The target is an arsenate reductase family protein from Arcobacteraceae.

Target sequence: MKMYGIKTCASVKKAKAFFDENNISYEFIDLNKTPVNKDKIEKWQNFTPAASMLNPRSKSYRDLGLKDKKVTNKKAVSLIENDNGILKRPVIEHGLNGEEKFTIGFNEKEYNDTFLN

Starting binder: GEVLEELYKRLDELRKELKGLSLEETKKKLVEFLEGLKNLEEVDETLDEFFDEAQDWGFDEEGIKVLIKAFDEAAKKNPEVKKIWKAEKKFLN

Computed backbone of the complex, before any changes:
Amino acid sequence: MKMYGIKTCASVKKAKAFFDENNISYEFIDLNKTPVNKDKIEKWQNFTPAASMLNPRSKSYRDLGLKDKKVTNKKAVSLIENDNGILKRPVIEHGLNGEEKFTIGFNEKEYNDTFLN
Amino acid sequence: GEVLEELYKRLDELRKELKGLSLEETKKKLVEFLEGLKNLEEVDETLDEFFDEAQDWGFDEEGIKVLIKAFDEAAKKNPEVKKIWKAEKKFLN
């Protein structure tokens, strides 16, 4: 199980606390040290459109004025590769090869349903 | 929704005001902003903005400590902040 995020992000801290409290092992991947590339983002598109991965709270999203624009999945992949700070956090890959299940953002009900049941 | 559009404008203005300030000046501006929050929805959204996007706000580890102190202070005067802050604080240290 891999968790992708930024250490200072409160949603990432909540996800870590959830896994620690439930004795679930994971590898943390710090996006500031090991950014994800286009290949990884394209694999994640098997679970959700890349346009849905963009974080509206991020500085990059606001600076580009994306709130009132249509963003294609191809454009979204490029934006995420250029600045991983635009990505919703955390991203969880669940499974032996990281391709079986995927979550994006922290939601306690979703985490209970996905990782405990 | 539409209730939060004015909040986002105030957050954008605050981000510009914080540029180049000392940590002490930053804390003062943050306390004033938090004391002015009108309801639980504004508090919840502001908390998520600051702590989920701390890196974008330029808050390193020391800046996050200043954020926490600002929320502690504002909770004394703003009941809407107090209601949410007590529950959320444990996840932010």

All structures and effects of mutations described here come from computational prediction, not from measurement.

## Candidate 1

The binder receives glutamine in place of Asp12, leucine in place of Glu49 and glutamate in place of Asp52. Asp12 and Glu49 form salt bridges with target Arg62, while Asp52 touches target Cys9 and hydrogen-bonds to Ala10, Ser11 and Arg89.

Predicted binding is essentially unchanged, so the starting design remains the current lead. Leu49 lies against target Arg57, and Glu52 keeps most of aspartate's bonds. Binder Tyr8 and Glu45 now engage target Arg62, perhaps offsetting the lost bridges.

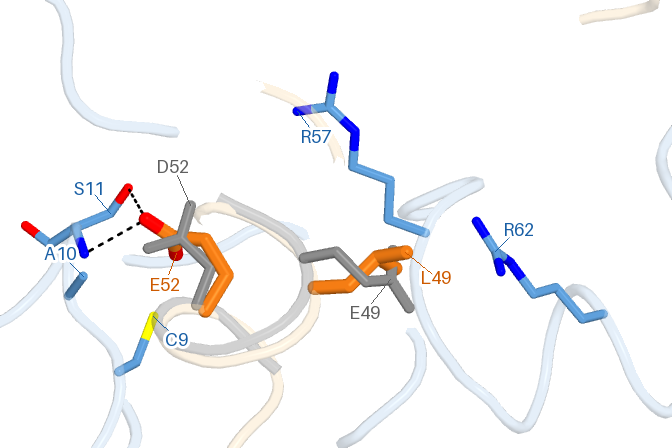
Glutamate in place of Asp52 and leucine in place of Glu49 (old side chains gray, new orange), with target Ser11, Arg57 and Arg62 (blue). Here and below, any dashes link polar atoms that lie close in one sampled model; the discussion ignores those that don't recur across predictions.

## Candidate 2

Tyrosine goes in place of Leu92, a loop residue resting on target Ala10. The candidate ranks worse. Its placement on the target is uncertain, so contacts offer no explanation.

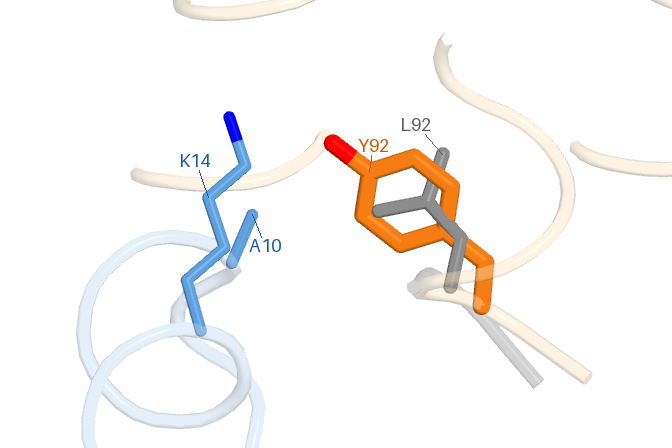
Tyrosine in place of Leu92, with target Ala10 and Lys14.

## Candidate 3

Here tyrosine stands in place of Phe91, which leans on target Lys14. Predicted affinity holds about level, and the mutation is set aside. Tyr91 keeps that contact and adds target Ala17, suggesting that either ring fits.

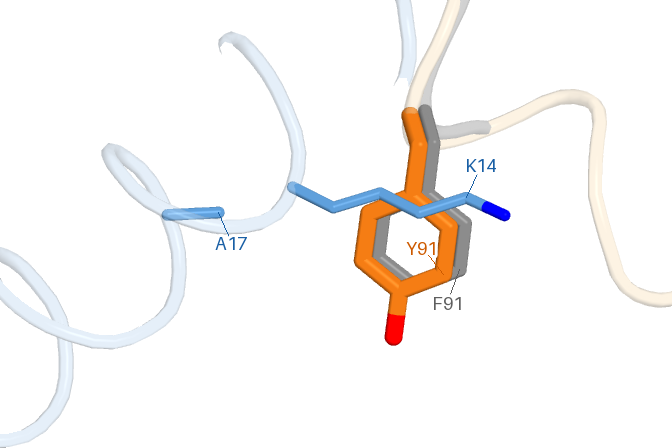
Tyrosine in place of Phe91, with target Lys14 and Ala17.

## Candidate 4

This candidate has aspartate in place of Glu5, which grazes target Lys67, and arginine in place of Gln55, which touches target Ile6 and hydrogen-bonds to Asn32.

Predicted affinity decreases, and no reliable binding arrangement emerges. Arginine may suit this positively charged surface poorly, but neither mutation is tested alone.

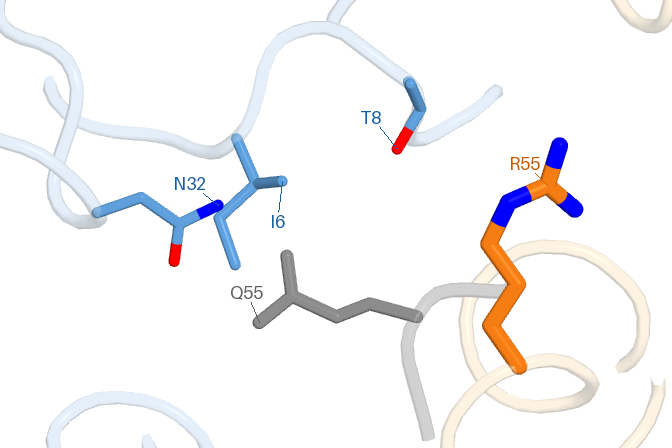
Arginine in place of Gln55, with target Ile6, Thr8 and Asn32.

## Candidate 5

Glutamine in place of Glu53 accompanies glutamate in place of Asp56. Glu53 hydrogen-bonds to target Asn55, touches Arg57 and pairs with Arg89; Asp56 bonds to the backbone of target Lys59.

Together they are predicted to impair binding. The complex is too uncertain to show whether lost charge or added length matters.

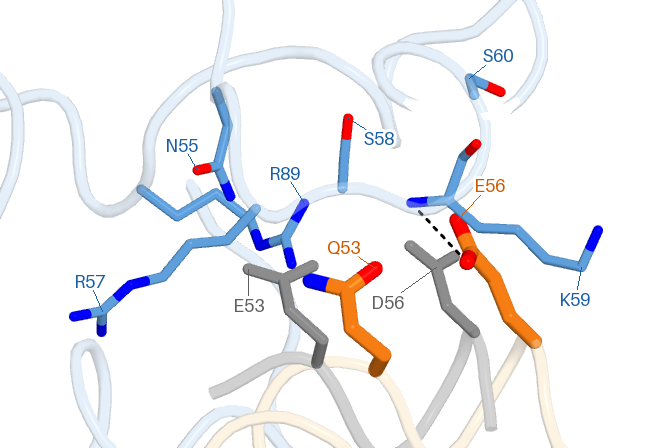
Glutamine in place of Glu53 and glutamate in place of Asp56, with target Asn55, Lys59 and Arg89.

## Candidate 6

Asparagine in place of Glu53 shortens and neutralizes the side chain meeting target Asn55, Arg57 and Arg89. Predicted binding is reduced. No dependable geometry results, though asparagine may simply lack the reach.

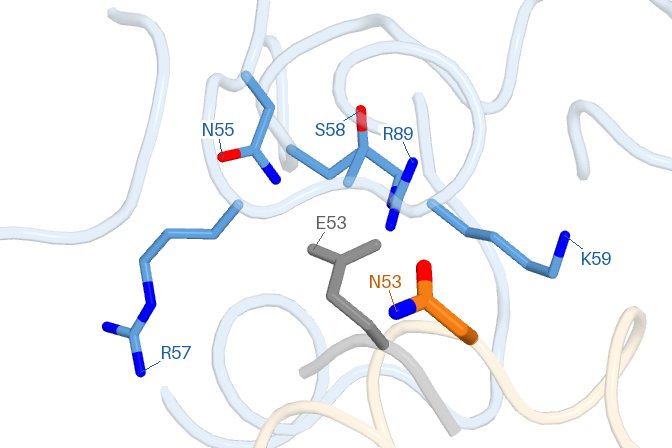
Asparagine in place of Glu53, with target Asn55, Arg57 and Arg89.

## Candidate 7

Histidine goes in place of Asp48, a salt-bridge partner of target Arg57, and tyrosine in place of Phe91, which touches target Lys14.

The candidate ranks better and becomes the current lead. Both rings rest on those same partners, while binder Asp44 picks up a bridge to target Arg57. Since Tyr91 alone makes little difference, His48 probably drives the gain, perhaps with its help.

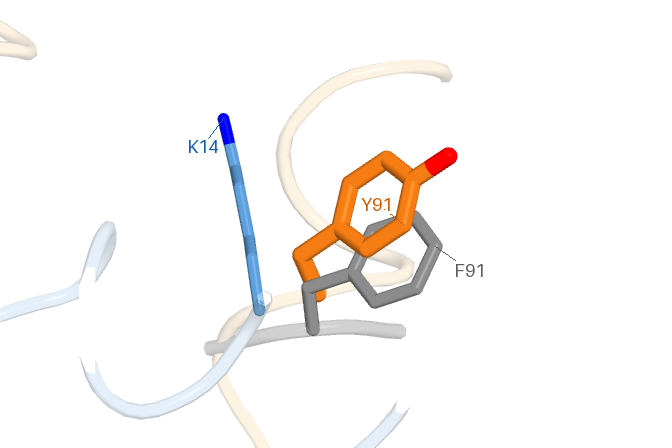
Tyrosine in place of Phe91, with target Lys14.

## Candidate 8

The binder's third helix takes tyrosine in place of His48, valine in place of Glu49 and glutamate in place of Asp56. The old residues respectively touch target Arg57, pair with Arg62 and brush Lys59.

Predicted affinity increases greatly, and all three mutations enter the current lead. Tyr48 lies against target Arg57 and hydrogen-bonds to Asn55, Glu56 meets target Lys59 and bridges to Arg89, and Val49 has no lasting contact. Longer reach at positions 48 and 56 plausibly helps, although the contributions cannot be separated.

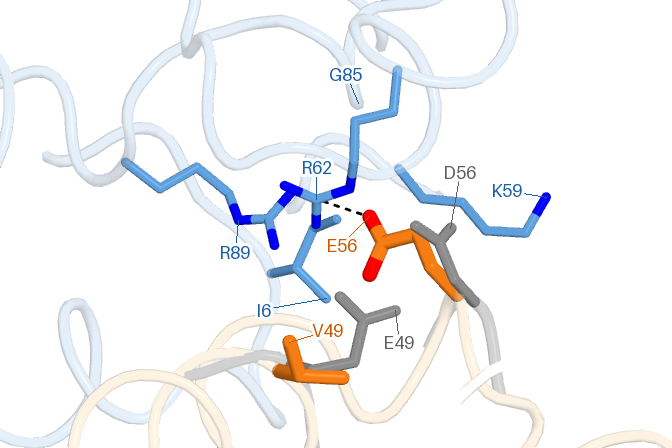
Glutamate in place of Asp56 and valine in place of Glu49, with target Lys59, Arg62 and Arg89.

## Candidate 9

Next come histidine in place of Phe51, whose backbone hydrogen-bonds to that of target Ala10, and aspartate in place of Glu61, which skims target Thr8.

This design is predicted to bind far more weakly. His51 bonds to target Thr8, Asp61 has no stable partner, and binder Asp52 loses its hold on target Cys9 and Ser11. The new bonds may come at the expense of better ones next door.

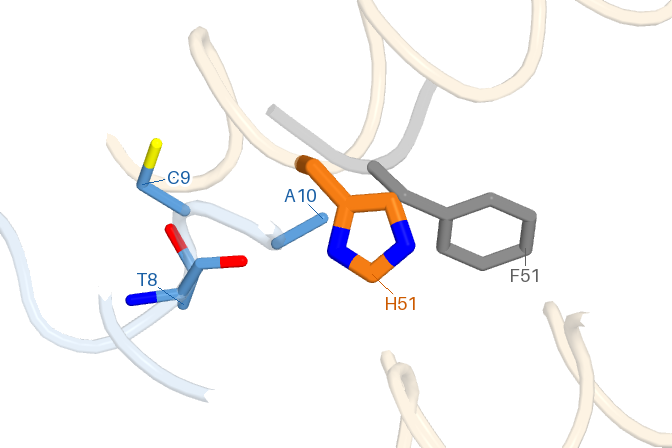
Histidine in place of Phe51, with target Thr8, Cys9 and Ala10.

## Candidate 10

The mutations are asparagine in place of Tyr8, glutamine in place of Val49 and tyrosine in place of Ile64. Tyr8 touches target Arg62, Val49 is unengaged, and Ile64 touches target Thr8.

The ranking hardly moves, and the current lead stays. Gln49 hydrogen-bonds to target Arg57 and Arg62, and Asn8 retains its partner. Tyr64 leaves target Thr8, however, and Glu56 loses its salt bridge, so gains and losses may cancel.

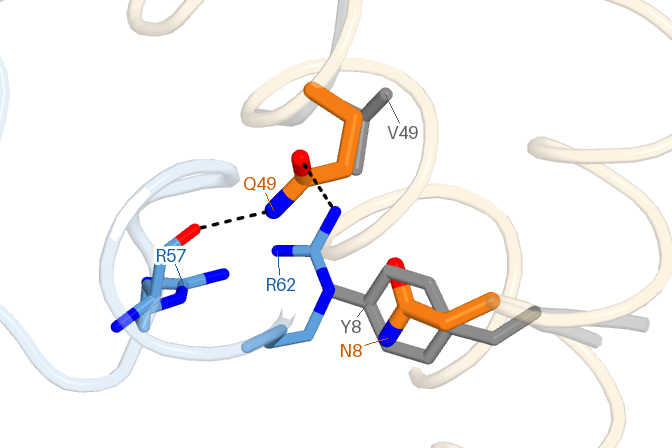
Asparagine in place of Tyr8 and glutamine in place of Val49, with target Arg57 and Arg62.

## Candidate 11

This candidate puts serine in place of Arg15, phenylalanine in place of Glu53 and proline in place of Glu56. Arg15 sits near the like charge of target Lys59, and both glutamates pair with target Arg89.

Predicted binding is sharply reduced, with no trustworthy placement. Removing both acids may be costly, and proline, lacking a backbone NH, could distort the helix.

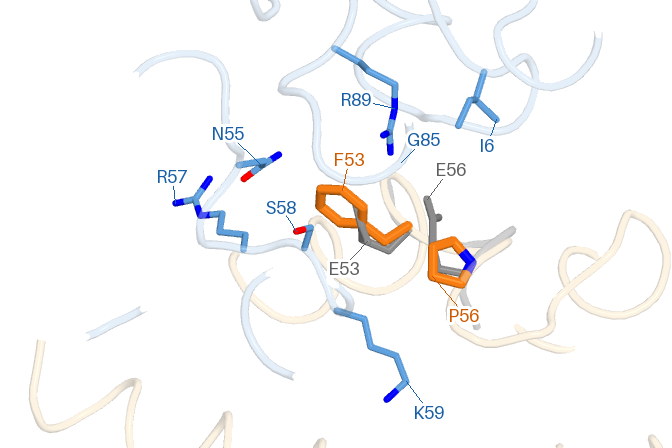
Phenylalanine in place of Glu53 and proline in place of Glu56, with target Lys59 and Arg89.

## Candidate 12

Leucine is tried in place of Tyr8, which rests against target Arg62. Predicted binding is about unchanged, and tyrosine stays. Leucine makes the same contact, as asparagine does, so a ring seems unnecessary.

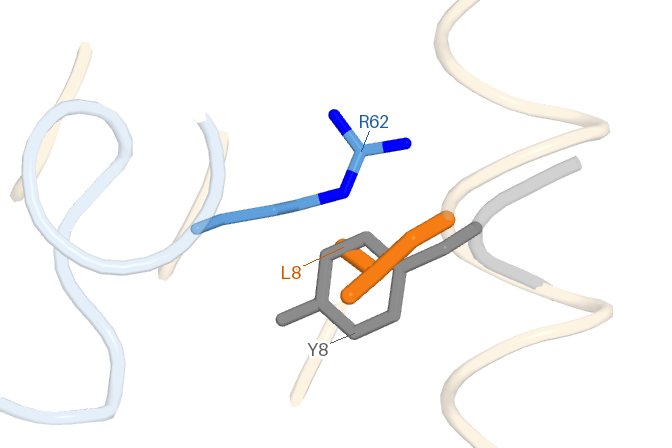
Leucine in place of Tyr8, with target Arg62.

## Candidate 13

Tryptophan goes in place of Glu45, which forms a salt bridge with target Arg57. The design ranks worse. Trp45 lies against target Arg57 and Arg62, but binder Glu5 and Glu53 also lose their bridges. The added packing apparently cannot repay the lost charge pairs.

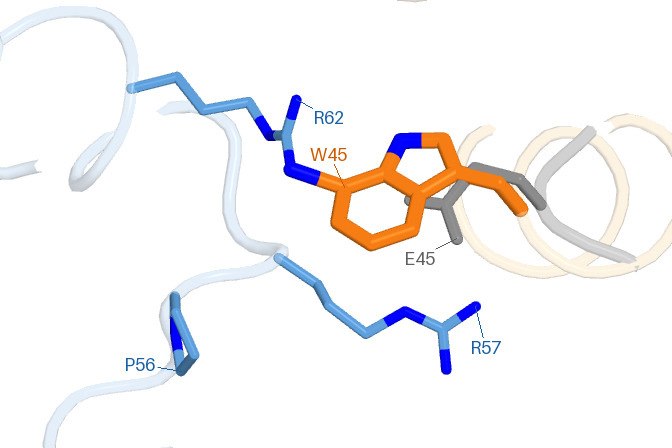
Tryptophan in place of Glu45, with target Arg57 and Arg62.

## Candidate 14

Histidine in place of Tyr48 joins glycine in place of Gln55 and tyrosine in place of Glu56. On the target, Tyr48 engages Asn55 and Arg57, Gln55 meets Ile6 and Asn32, and Glu56 meets Lys59 and Arg89.

Predicted affinity decreases steeply. His48 and Tyr56 still touch target Arg57 and Lys59, but the old links to Asn55 and Arg89 disappear, and Gly55 holds nothing. These losses probably add up, and glycine may also loosen the helix.

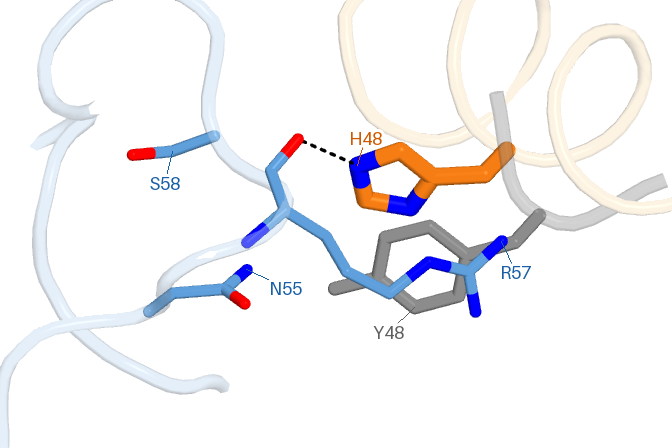
Histidine in place of Tyr48, with target Asn55, Arg57 and Ser58.

## Candidate 15

Tryptophan stands in place of Tyr8, beside target Arg62, and alanine in place of Glu53, which touches target Ser58, bonds to the Lys59 backbone and pairs with Arg89.

The candidate ranks far worse. Trp8 spans target Arg57 and Arg62, whereas Ala53 only grazes Arg89. Position 8 tolerates other residues, making the truncation at 53 the likelier cause.

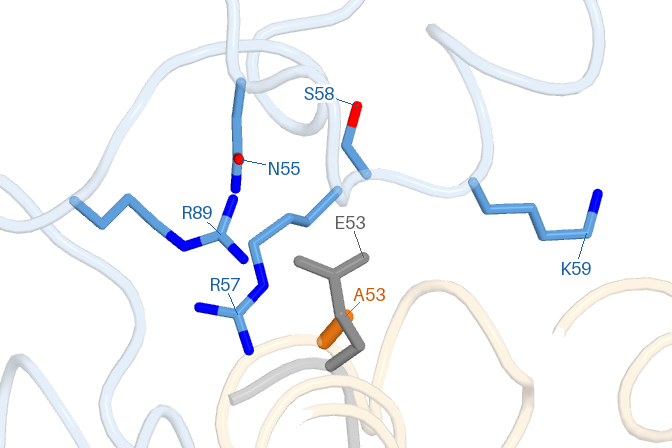
Alanine in place of Glu53, with target Ser58, Lys59 and Arg89.

## Candidate 16

The binder takes tyrosine in place of Val49, serine in place of Asp52 and valine in place of Gln55. Val49 lacks a regular partner, Asp52 grips target Cys9 through Ser11, and Gln55 meets target Ile6 and Asn32.

Much weaker binding is predicted. Tyr49 finds no steady partner, Ser52 keeps only the backbone bond to target Arg89, and Val55 touches target Thr8. Lost hydrogen bonds to target Ser11 and Asn32 are a plausible reason.

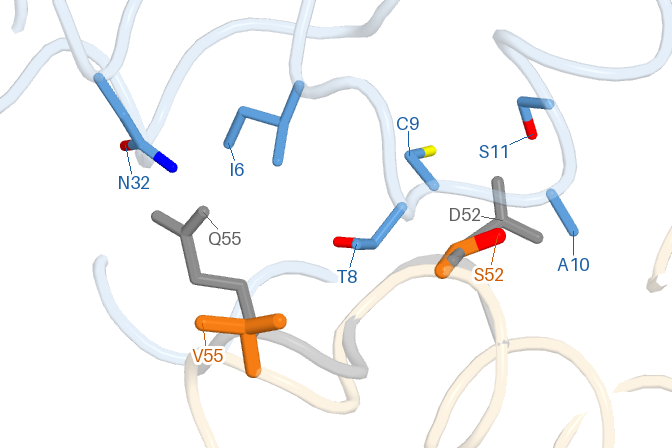
Serine in place of Asp52 and valine in place of Gln55, with target Thr8, Ser11 and Asn32.

## Candidate 17

Phenylalanine goes in place of Leu92, which touches target Ala10. The mutation is predicted to impair binding severely. The ring also reaches target Lys13, but binder Phe51 and Asp52 lose bonds to the target backbone at Ala10 and Ser11. With tyrosine also faring poorly here, an aromatic ring may be too bulky.

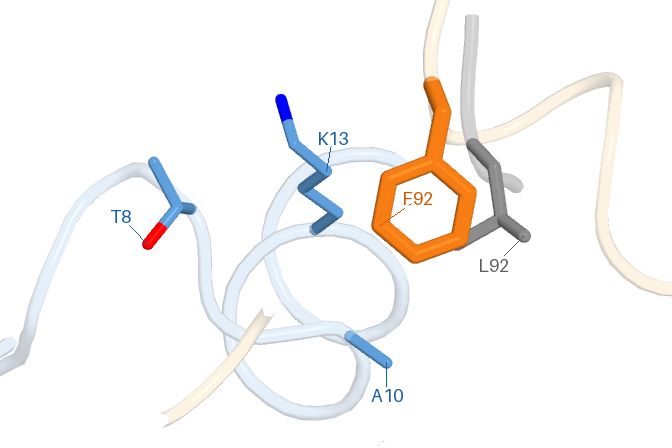
Phenylalanine in place of Leu92, with target Ala10 and Lys13.

## Candidate 18

Glutamine in place of Glu53 neutralizes a residue that touches target Ser58, bonds to the Lys59 backbone and pairs with Arg89.

Predicted binding is improved, making this the current lead. Gln53 keeps the first two contacts, and binder Trp57 settles against target Lys59. With Glu56 already bridging to target Arg89, length and hydrogen bonding may matter more here than charge. The same Gln53 and Glu56 pair ranks worse in candidate 5, so its value apparently depends on the other mutations.

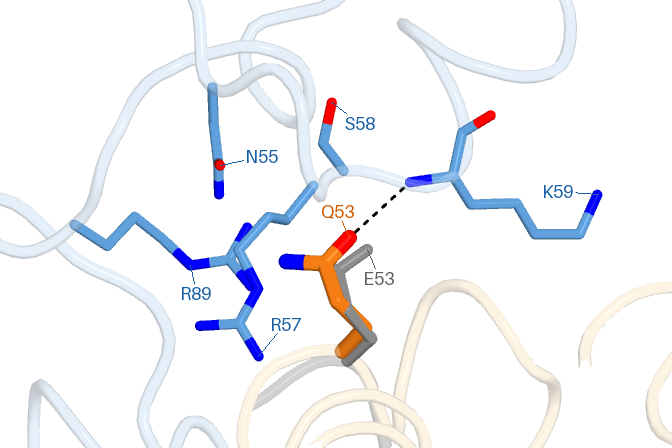
Glutamine in place of Glu53, with target Ser58, Lys59 and Arg89.

## Candidate 19

Asparagine in place of Phe51 comes with glutamine in place of Glu56 and alanine in place of Tyr91. Phe51 bonds to target Ala10, Glu56 engages target Lys59 and Arg89, and Tyr91 covers target Lys14.

Predicted affinity decreases greatly, and the mutations are dropped. The binder cannot be placed reliably, but losing two rings and a charge could weaken both fold and interface.

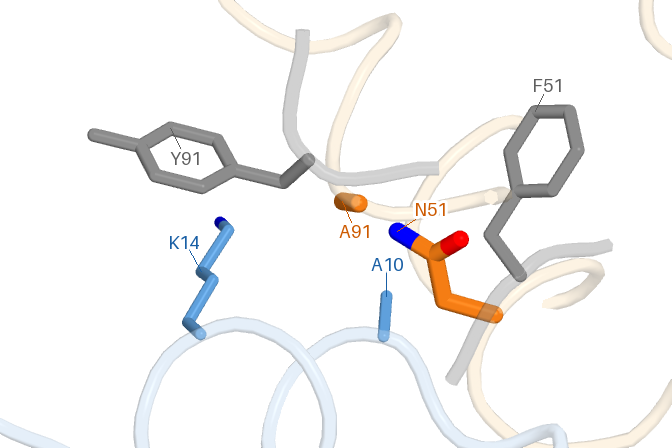
Alanine in place of Tyr91 and asparagine in place of Phe51, overlaid on the earlier design's pose, with target Ala10 and Lys14.

## What the predictions favor

The best design is candidate 18, predicted to bind far more tightly than the start. It carries Tyr48, Val49, Gln53, Glu56 and Tyr91.

Final sequence: GEVLEELYKRLDELRKELKGLSLEETKKKLVEFLEGLKNLEEVDETLYVFFDQAQEWGFDEEGIKVLIKAFDEAAKKNPEVKKIWKAEKKYLN

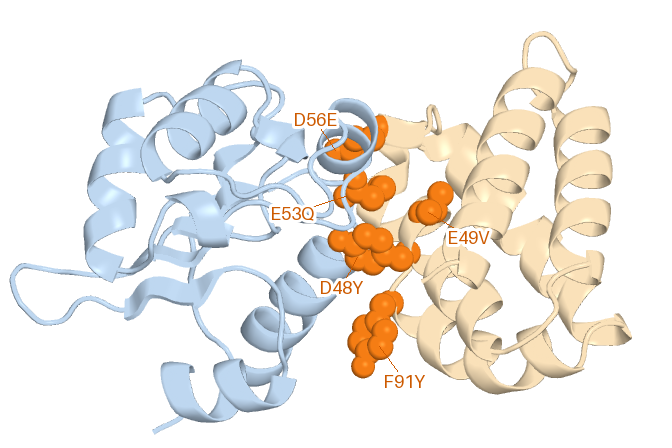
The final complex, with the target pale blue, the binder pale orange and side chains that differ from the start as orange spheres.

The binder's third helix carries most of the interface. Against this arginine- and lysine-rich surface, the predictions favor acids at 44 and 45 for target Arg57 and glutamate at 56 for target Arg89. They also favor hydrogen-bonding side chains of suitable length: Tyr48 for target Asn55, Asp52 for target Ser11, Gln55 for target Asn32 and, in this setting, Gln53 for the target's Lys59 backbone. Around target Ala10 and Lys14, they favor keeping Phe51, Leu92 and an aromatic residue at 91. Binder positions 8 and 49 appear more forgiving.

The predictions argue against aromatic rings at 92, short side chains at 53, tryptophan at 45 and, less certainly, proline or glycine within the third helix. Extra contacts are not expected to help when they displace the hydrogen bonds to target Ser11.